A protein surface that mixes charged side chains with exposed hydrophobic ones poses a chemical problem: a binder has to cover the nonpolar parts while compensating every polar group that it takes out of water. The site considered here, on a ubiquitin-like domain-containing protein from Lolium multiflorum, is such a surface, and the binder is an antibody Fv. All structures are computed, and every effect on binding is estimated from those models rather than measured.

Target sequence: MSDRQRVKEEADDGLITIKVQDTDRFRVSYTMRKTDRLQALIDFYYARKPSVTRGSGRFLVDGARMQGWKTPADFNMEDGDEVDVFTDLVGGGGSTTACSMPEQPE

Starting design: VH: QVQLVESGGGVVKPGGSLRVSCVVSGFTFSRYDMHWVRQAPGKGLEWVSSIDSFRGIINYAESVKGRFTISRDNAKNSLYLQMNSLRAEDTAVYYCARIDGEYGGLKQLDPWGQGTLVTVSS VL: QAVVTQPPSVSGAPGQRVIISCTGSGSNLGASSPVHWYQQLPGTAPKLLIYGDDERPSGVPDRFSGSKSGTSASLAITGLQAEDEADYYCQSPVEDNVTVFGGGTKLTVL

Residues are numbered sequentially along each chain, not by an antibody convention. Each variant is compared with the working design, the best one up to that point.

## Variant 1: light-chain Glu95

Methionine goes in place of light-chain Glu95, a CDR-L3 residue that only grazes target Trp69. The modelled interface deteriorates, and the swap is dropped. No reliable binding pose emerges. So faint a contact does not explain the loss, although the negative charge may matter near this arginine-rich site.

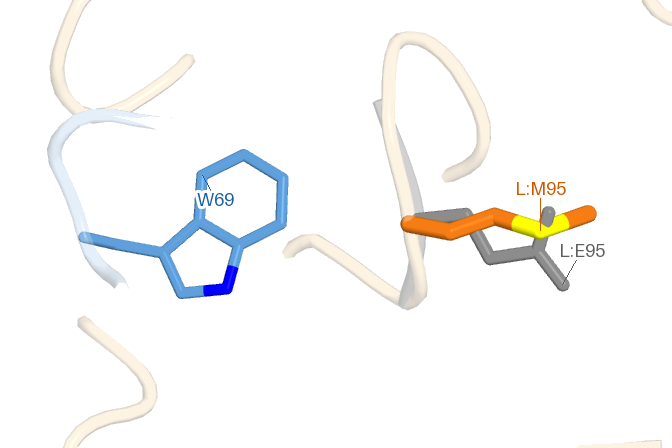
Methionine (orange) in place of light-chain Glu95 (gray), overlaid on the earlier pose, with target Trp69 in blue. Here and below, any dashes link polar atoms that lie close in one sampled model; the text counts only contacts that most of the models share.

## Variant 2: heavy-chain Gly104

This variant has tyrosine in place of heavy-chain Gly104, which brushes target Gln39 from CDR-H3. The swap is predicted to strengthen binding and enters the working design.

The tyrosine lies against target Arg65 and hydrogen-bonds to it. The pose shifts, and heavy-chain Gly105 gains backbone-to-backbone hydrogen bonds with target Gly68 and Trp69. Replacing a flexible glycine may help as much by settling the loop as by adding a ring.

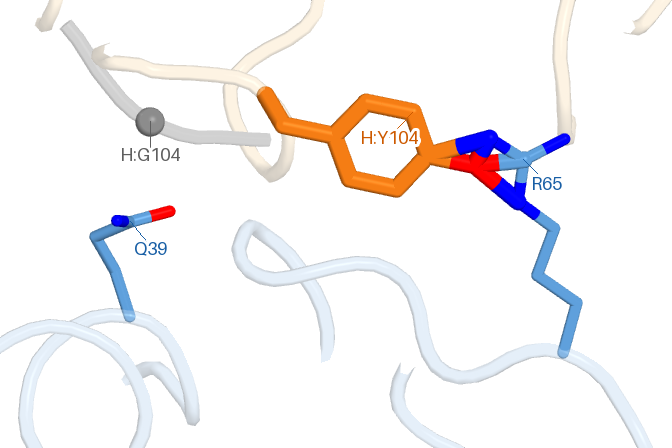
Tyrosine in place of heavy-chain Gly104, with target Gln39 and Arg65.

## Variant 3: heavy-chain Phe54

Glutamate is tried in place of heavy-chain Phe54, whose ring extends from CDR-H2 onto target Arg58 and Leu60. Predicted binding weakens, so phenylalanine stays. The variant cannot be placed with confidence. Although an acid might pair with arginine, it is probably a poor substitute for a ring that also covers leucine.

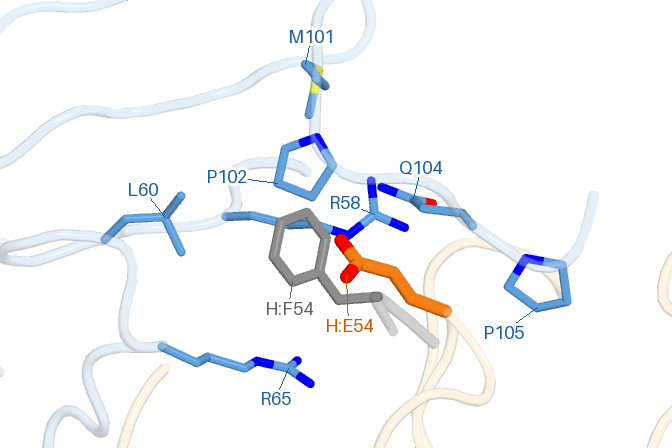
Glutamate in place of heavy-chain Phe54, overlaid on the earlier pose near target Arg58, Leu60 and Arg65.

## Variant 4: CDR-H2 and CDR-L3

Here isoleucine stands in place of heavy-chain Phe54, histidine in place of light-chain Val94, and glutamate in place of light-chain Asp96. On the target, the phenylalanine covers Arg58 and Leu60, the valine skims Trp69, and the aspartate rests against Gln67.

The modelled interface deteriorates sharply, and all three swaps are discarded. There is no dependable pose to inspect. Loss of the aromatic ring would fit variant 3, but the light-chain swaps may also contribute.

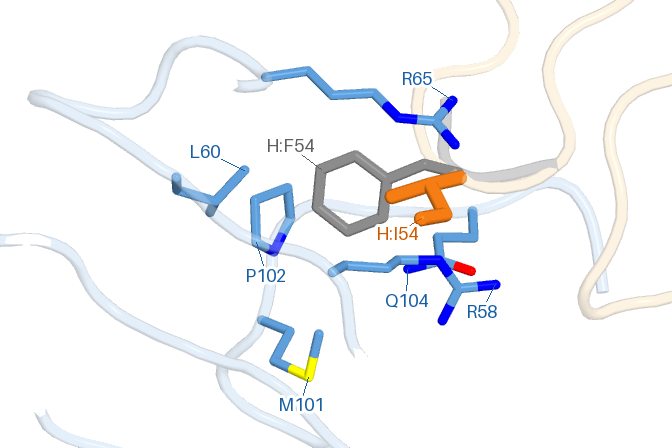
Isoleucine in place of heavy-chain Phe54, overlaid on the earlier pose near target Arg58, Leu60 and Arg65.

## Variant 5: light-chain Asp53

Glycine goes in place of light-chain Asp53, the CDR-L2 residue that forms a salt bridge with target Arg37. The swap is predicted to weaken binding greatly and is rejected. No convincing pose is found. Glycine has no side chain to offer the arginine and may also loosen the loop, so the lost charge pair is a likely cause, if not the only one.

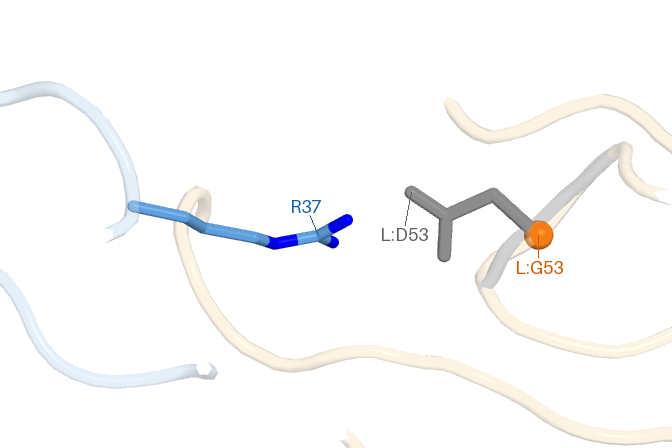
Glycine in place of light-chain Asp53, overlaid on the earlier pose beside target Arg37.

## Variant 6: light-chain Ser32

This variant puts phenylalanine in place of light-chain Ser32 in CDR-L1. The serine hydrogen-bonds through its backbone to target Arg37 and through its hydroxyl to the backbone of target Trp69.

The modelled interface deteriorates severely, and serine is retained. The variant's pose is uncertain, but a bulky ring without a hydroxyl probably fits badly so close to the target's main chain.

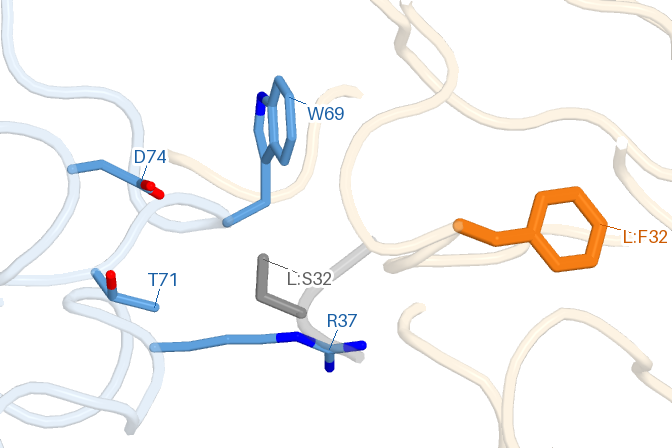
Phenylalanine in place of light-chain Ser32, overlaid on the earlier pose with target Arg37, Trp69, Thr71 and Asp74.

## Variant 7: light-chain Gly30

Lysine is tried in place of light-chain Gly30, a CDR-L1 residue with no consistent target contact. The modelled interface improves, and the swap is carried forward.

The lysine forms a salt bridge with target Asp74. As the pose adjusts, light-chain Pro34 meets target Arg37 and light-chain Asp96 pairs with target Lys70. A long cationic side chain appears to reach an available acid without displacing an existing contact residue.

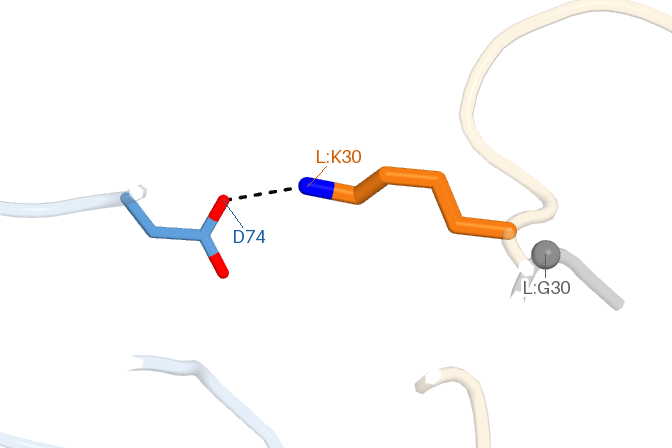
Lysine in place of light-chain Gly30, with target Asp74.

## Variant 8: CDR-H3 and CDR-L2

The swaps are lysine in place of heavy-chain Tyr104, isoleucine in place of heavy-chain Leu106, and isoleucine in place of light-chain Gly52. In the current pose, the tyrosine lies against target Ile42, the leucine against target Gln39 and Trp69, and the glycine just reaches target Arg37.

Together they are predicted to weaken binding, and none is kept. The pose moves, with backbone hydrogen bonds from heavy-chain Lys104 to target Arg54 and from heavy-chain Glu102 to target Gln39. However, heavy-chain Ile106 has no stable contact, heavy-chain Lys107 leaves target Trp69, and light-chain Ile52 adds little. Reduced cover of the tryptophan is a plausible cause, though no single swap can be blamed.

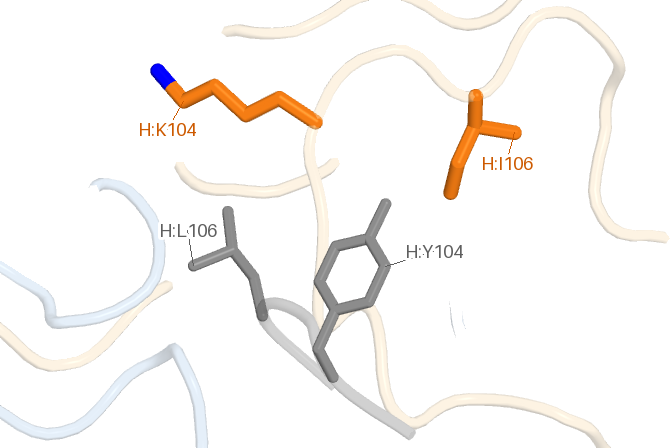
Lysine in place of heavy-chain Tyr104 and isoleucine in place of heavy-chain Leu106, with the old binder overlaid on the new pose.

## Variant 9: light-chain Pro34

Valine goes in place of light-chain Pro34, which sits in CDR-L1 against target Arg37 and Trp69. The modelled interface deteriorates, so proline stays.

Valine touches the same residues, but the pose shifts. Light-chain Lys30 and Asp96 lose their salt bridges to target Asp74 and Lys70, while light-chain Glu95 takes up Lys70 and heavy-chain Gly101 bonds to the backbone of target Gly55. Proline's rigid ring may therefore matter for positioning other residues.

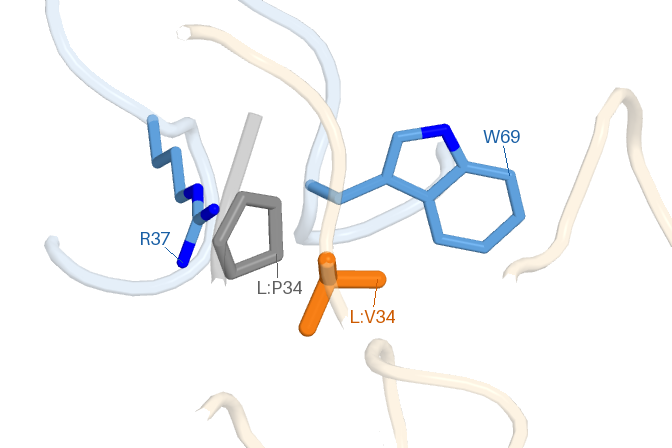
Valine in place of light-chain Pro34, with target Arg37 and Trp69.

## Variant 10: heavy-chain Tyr103

This variant has glutamine in place of heavy-chain Tyr103, a CDR-H3 residue that lies across target Ser56, Gly57 and Arg58 and makes a backbone hydrogen bond to target Arg65. The swap is predicted to weaken binding and is set aside.

In an altered pose, glutamine rests on target Arg54 and makes a backbone hydrogen bond to target Gln39. Heavy-chain Glu102 gains a salt bridge with target Arg65, but heavy-chain Leu106 lifts off target Gln39 and Trp69, and heavy-chain Arg31 loses its packing against target Asp88. The new contacts apparently do not repay those losses.

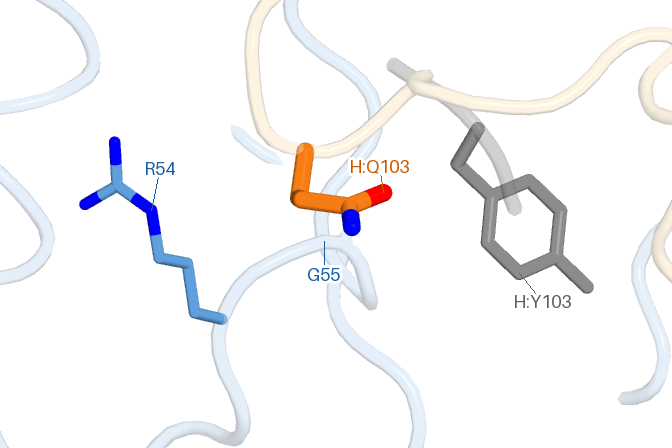
Glutamine in place of heavy-chain Tyr103 near target Arg54 and Gly55, with the old binder overlaid on the new pose.

## Variant 11: CDR-H2 and CDR-H3

The heavy chain receives methionine in place of Arg55, glycine in place of Glu102, and isoleucine in place of Gly105. Each old residue hydrogen-bonds to the target's backbone: the arginine at Gly63, the glutamate at Gly55 and Ser56, and the glycine at Trp69.

Predicted binding weakens greatly, and the working design is unchanged. The isoleucine keeps the bond to target Trp69 and adds contacts with target Gln39, Ile42 and Gly68, but the methionine and new glycine scarcely reach the target. Their lost hydrogen bonds may outweigh the added packing, although the effects are not separated.

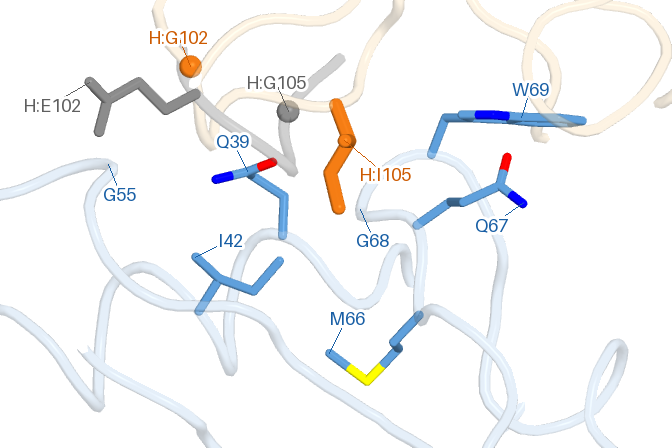
Isoleucine in place of heavy-chain Gly105 and glycine in place of heavy-chain Glu102, with target Gln39, Ile42, Gly55, Gly68 and Trp69.

## Variant 12: CDR-H1 and CDR-L2

Serine goes in place of heavy-chain Arg31, proline in place of heavy-chain Asp33, and glutamate in place of light-chain Asp53. The old residues form salt bridges with target Asp88, Arg65 and Arg37, respectively.

The modelled interface deteriorates sharply, and the swaps are dropped. With no trustworthy pose, the cause remains open. The heavy-chain swaps remove charges, proline may distort the loop, and glutamate keeps its charge but changes its reach.

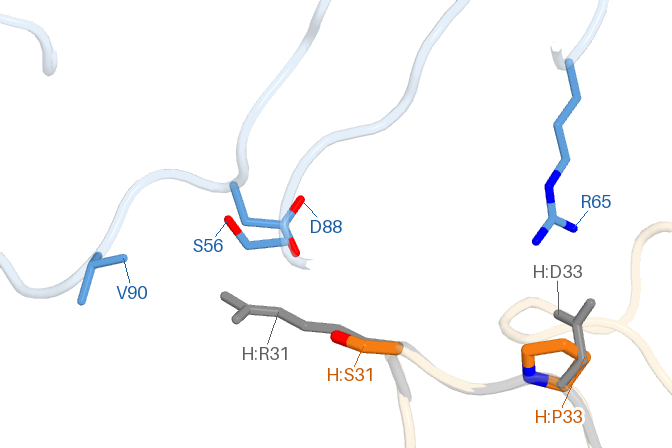
Serine in place of heavy-chain Arg31 and proline in place of heavy-chain Asp33, overlaid on the earlier pose with target Ser56, Arg65, Asp88 and Val90.

## Variant 13: CDR-H3 and CDR-L1

This variant has lysine in place of heavy-chain Tyr103, asparagine in place of heavy-chain Tyr104, and aspartate in place of light-chain Ala31. The first tyrosine spans target Ser56 to Arg58 and bonds through its backbone to target Arg65. The second touches target Ile42, and the alanine grazes target Arg37.

The modelled interface improves, and all three swaps join the working design. In a shifted pose, the lysine forms a salt bridge with target Asp43 and the asparagine hydrogen-bonds to the backbone of target Gly55. The aspartate still only grazes target Arg37, which light-chain Pro34 no longer packs against. Well-placed polar contacts seem able to replace aromatic packing here, but the credit belongs to the combination.

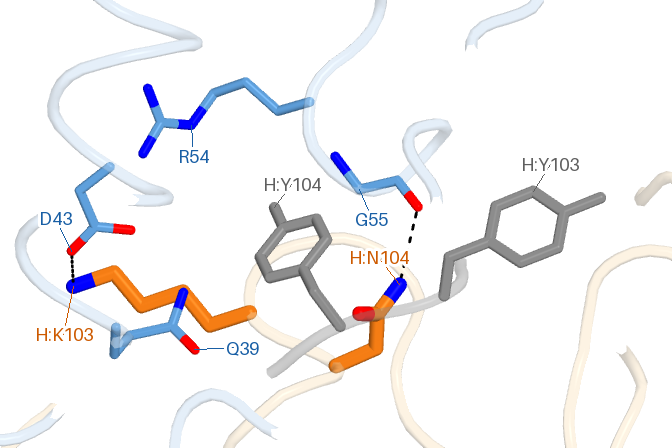
Lysine in place of heavy-chain Tyr103 and asparagine in place of heavy-chain Tyr104 near target Gln39, Asp43, Arg54 and Gly55, with the old binder overlaid on the new pose.

## Variant 14: heavy-chain Leu106

Tryptophan is tried in place of heavy-chain Leu106, the CDR-H3 residue nestled against target Gln39 and Trp69. The swap is predicted to weaken binding greatly, and leucine stays.

Tryptophan keeps those partners and also reaches target Arg37. Despite some gains elsewhere, heavy-chain Gly105 loses its backbone bond to target Trp69, heavy-chain Lys107 leaves target Gln67, and heavy-chain Lys103 approaches the like charge of target Arg54. The larger ring probably disturbs the rest of the loop.

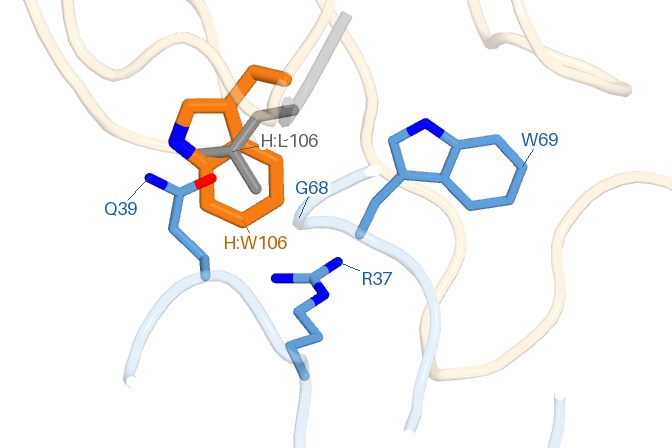
Tryptophan in place of heavy-chain Leu106, with target Arg37, Gln39, Gly68 and Trp69.

## Variant 15: CDR-H1 and CDR-L3

The swaps are asparagine in place of heavy-chain Ser30, asparagine in place of light-chain Glu95, and serine in place of light-chain Asp96. The original serine makes a backbone hydrogen bond to target Arg58, the glutamate brushes target Trp69, and the aspartate rests on and hydrogen-bonds to target Gln67.

The modelled interface deteriorates severely, and none is adopted. No clear pose results. Removing neighbouring acids may suit this basic site poorly, but the heavy-chain swap cannot be excluded as a cause.

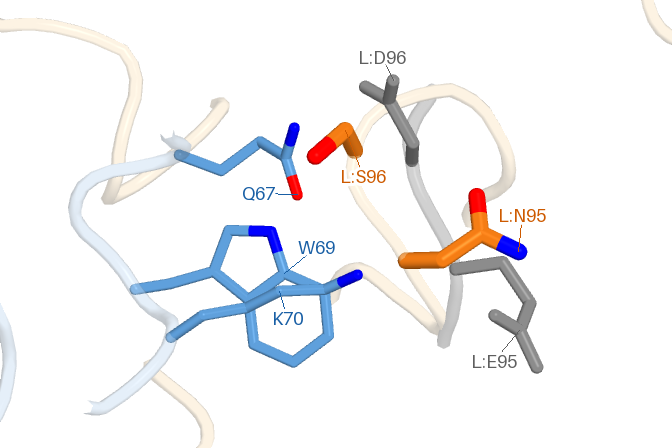
Serine in place of light-chain Asp96 and asparagine in place of light-chain Glu95, overlaid on the earlier pose with target Gln67, Trp69 and Lys70.

## Variant 16: heavy-chain Asp33

Glutamine goes in place of heavy-chain Asp33, the CDR-H1 salt-bridge partner of target Arg65. Predicted binding becomes much weaker, so aspartate is retained. The variant has no reliable pose. Glutamine can hydrogen-bond but is neutral and longer, which suggests that this position needs the charge, the short reach, or both.

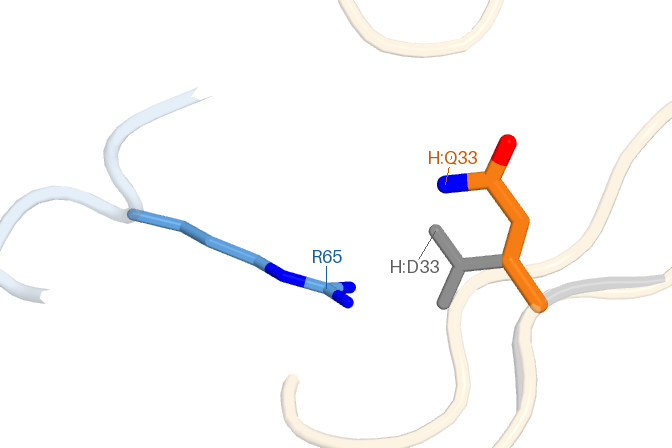
Glutamine in place of heavy-chain Asp33, overlaid on the earlier pose beside target Arg65.

## Variant 17: CDR-H1, CDR-H3 and CDR-L3

Phenylalanine stands in place of heavy-chain Asp33, with glutamine in place of both heavy-chain Glu102 and light-chain Glu95. The aspartate pairs with target Arg65. The heavy-chain glutamate now only skims target Arg54 and Gly55, and the light-chain one target Trp69.

The modelled interface deteriorates sharply, and the swaps are rejected. The pose is again unresolved. Loss of the salt bridge would agree with variant 16, though neutralizing the other acids may add to the cost.

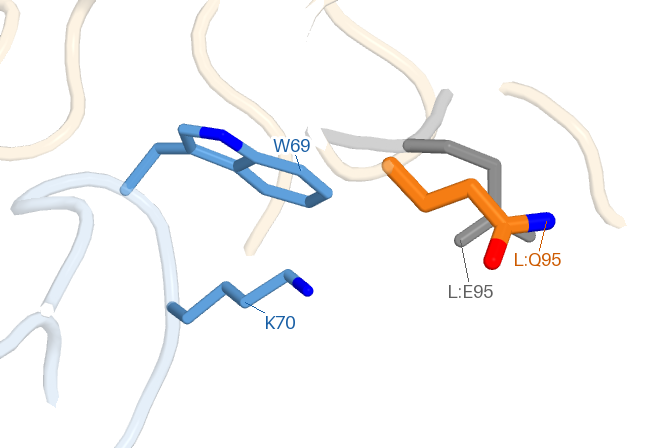
Glutamine in place of light-chain Glu95, overlaid on the earlier pose with target Trp69 and Lys70.

## The resulting design

The best design overall is variant 13, which differs from the start by heavy-chain Lys103 and Asn104 and light-chain Lys30 and Asp31. Its modelled interface is greatly improved over the starting one, although the prediction is only moderately confident.

Final design: VH: QVQLVESGGGVVKPGGSLRVSCVVSGFTFSRYDMHWVRQAPGKGLEWVSSIDSFRGIINYAESVKGRFTISRDNAKNSLYLQMNSLRAEDTAVYYCARIDGEKNGLKQLDPWGQGTLVTVSS VL: QAVVTQPPSVSGAPGQRVIISCTGSGSNLKDSSPVHWYQQLPGTAPKLLIYGDDERPSGVPDRFSGSKSGTSASLAITGLQAEDEADYYCQSPVEDNVTVFGGGTKLTVL

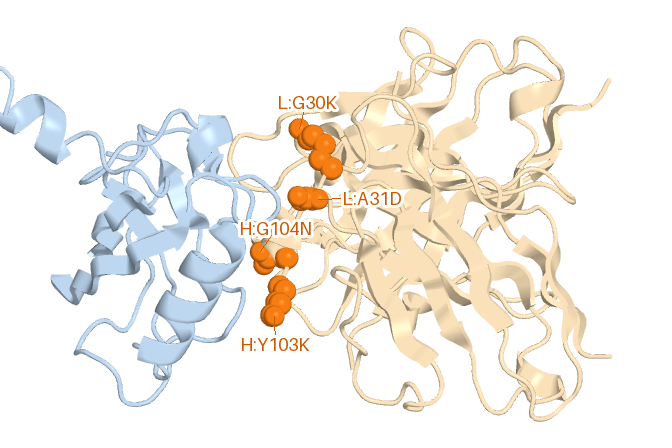
The whole final complex, with the target in pale blue, the binder in pale orange, and side chains that differ from the start as orange spheres.

## What the target wants

The predictions favor short acids facing the target's arginines, most clearly heavy-chain Asp33 at target Arg65 and light-chain Asp53 at target Arg37. Heavy-chain Asp52 also pairs with target Arg65, and heavy-chain Arg31 with target Asp88, though neither is tested alone. The light-chain acids Glu95 and Asp96 appear worth keeping too.

Around target Trp69, the models favor a compact fit: heavy-chain Leu106 and light-chain Pro34 and Pro93 against the tryptophan, heavy-chain Gly105 bonded to its backbone, and a small polar residue at nearby light-chain position 32. An aromatic ring at heavy-chain position 54 suits target Arg58 and Leu60.

The room for predicted gains lies at light-chain position 30 and heavy-chain positions 103 and 104. Lysine is favored at the first, although its bridge to target Asp74 does not persist in the final model. At the other two, lysine reaching target Asp43 and asparagine reaching the target's backbone are favored as part of a combination. The predictions argue against removing paired acids, putting large rings at light-chain position 32 or heavy-chain position 106, and gaining a local contact at the expense of the surrounding loop's fit.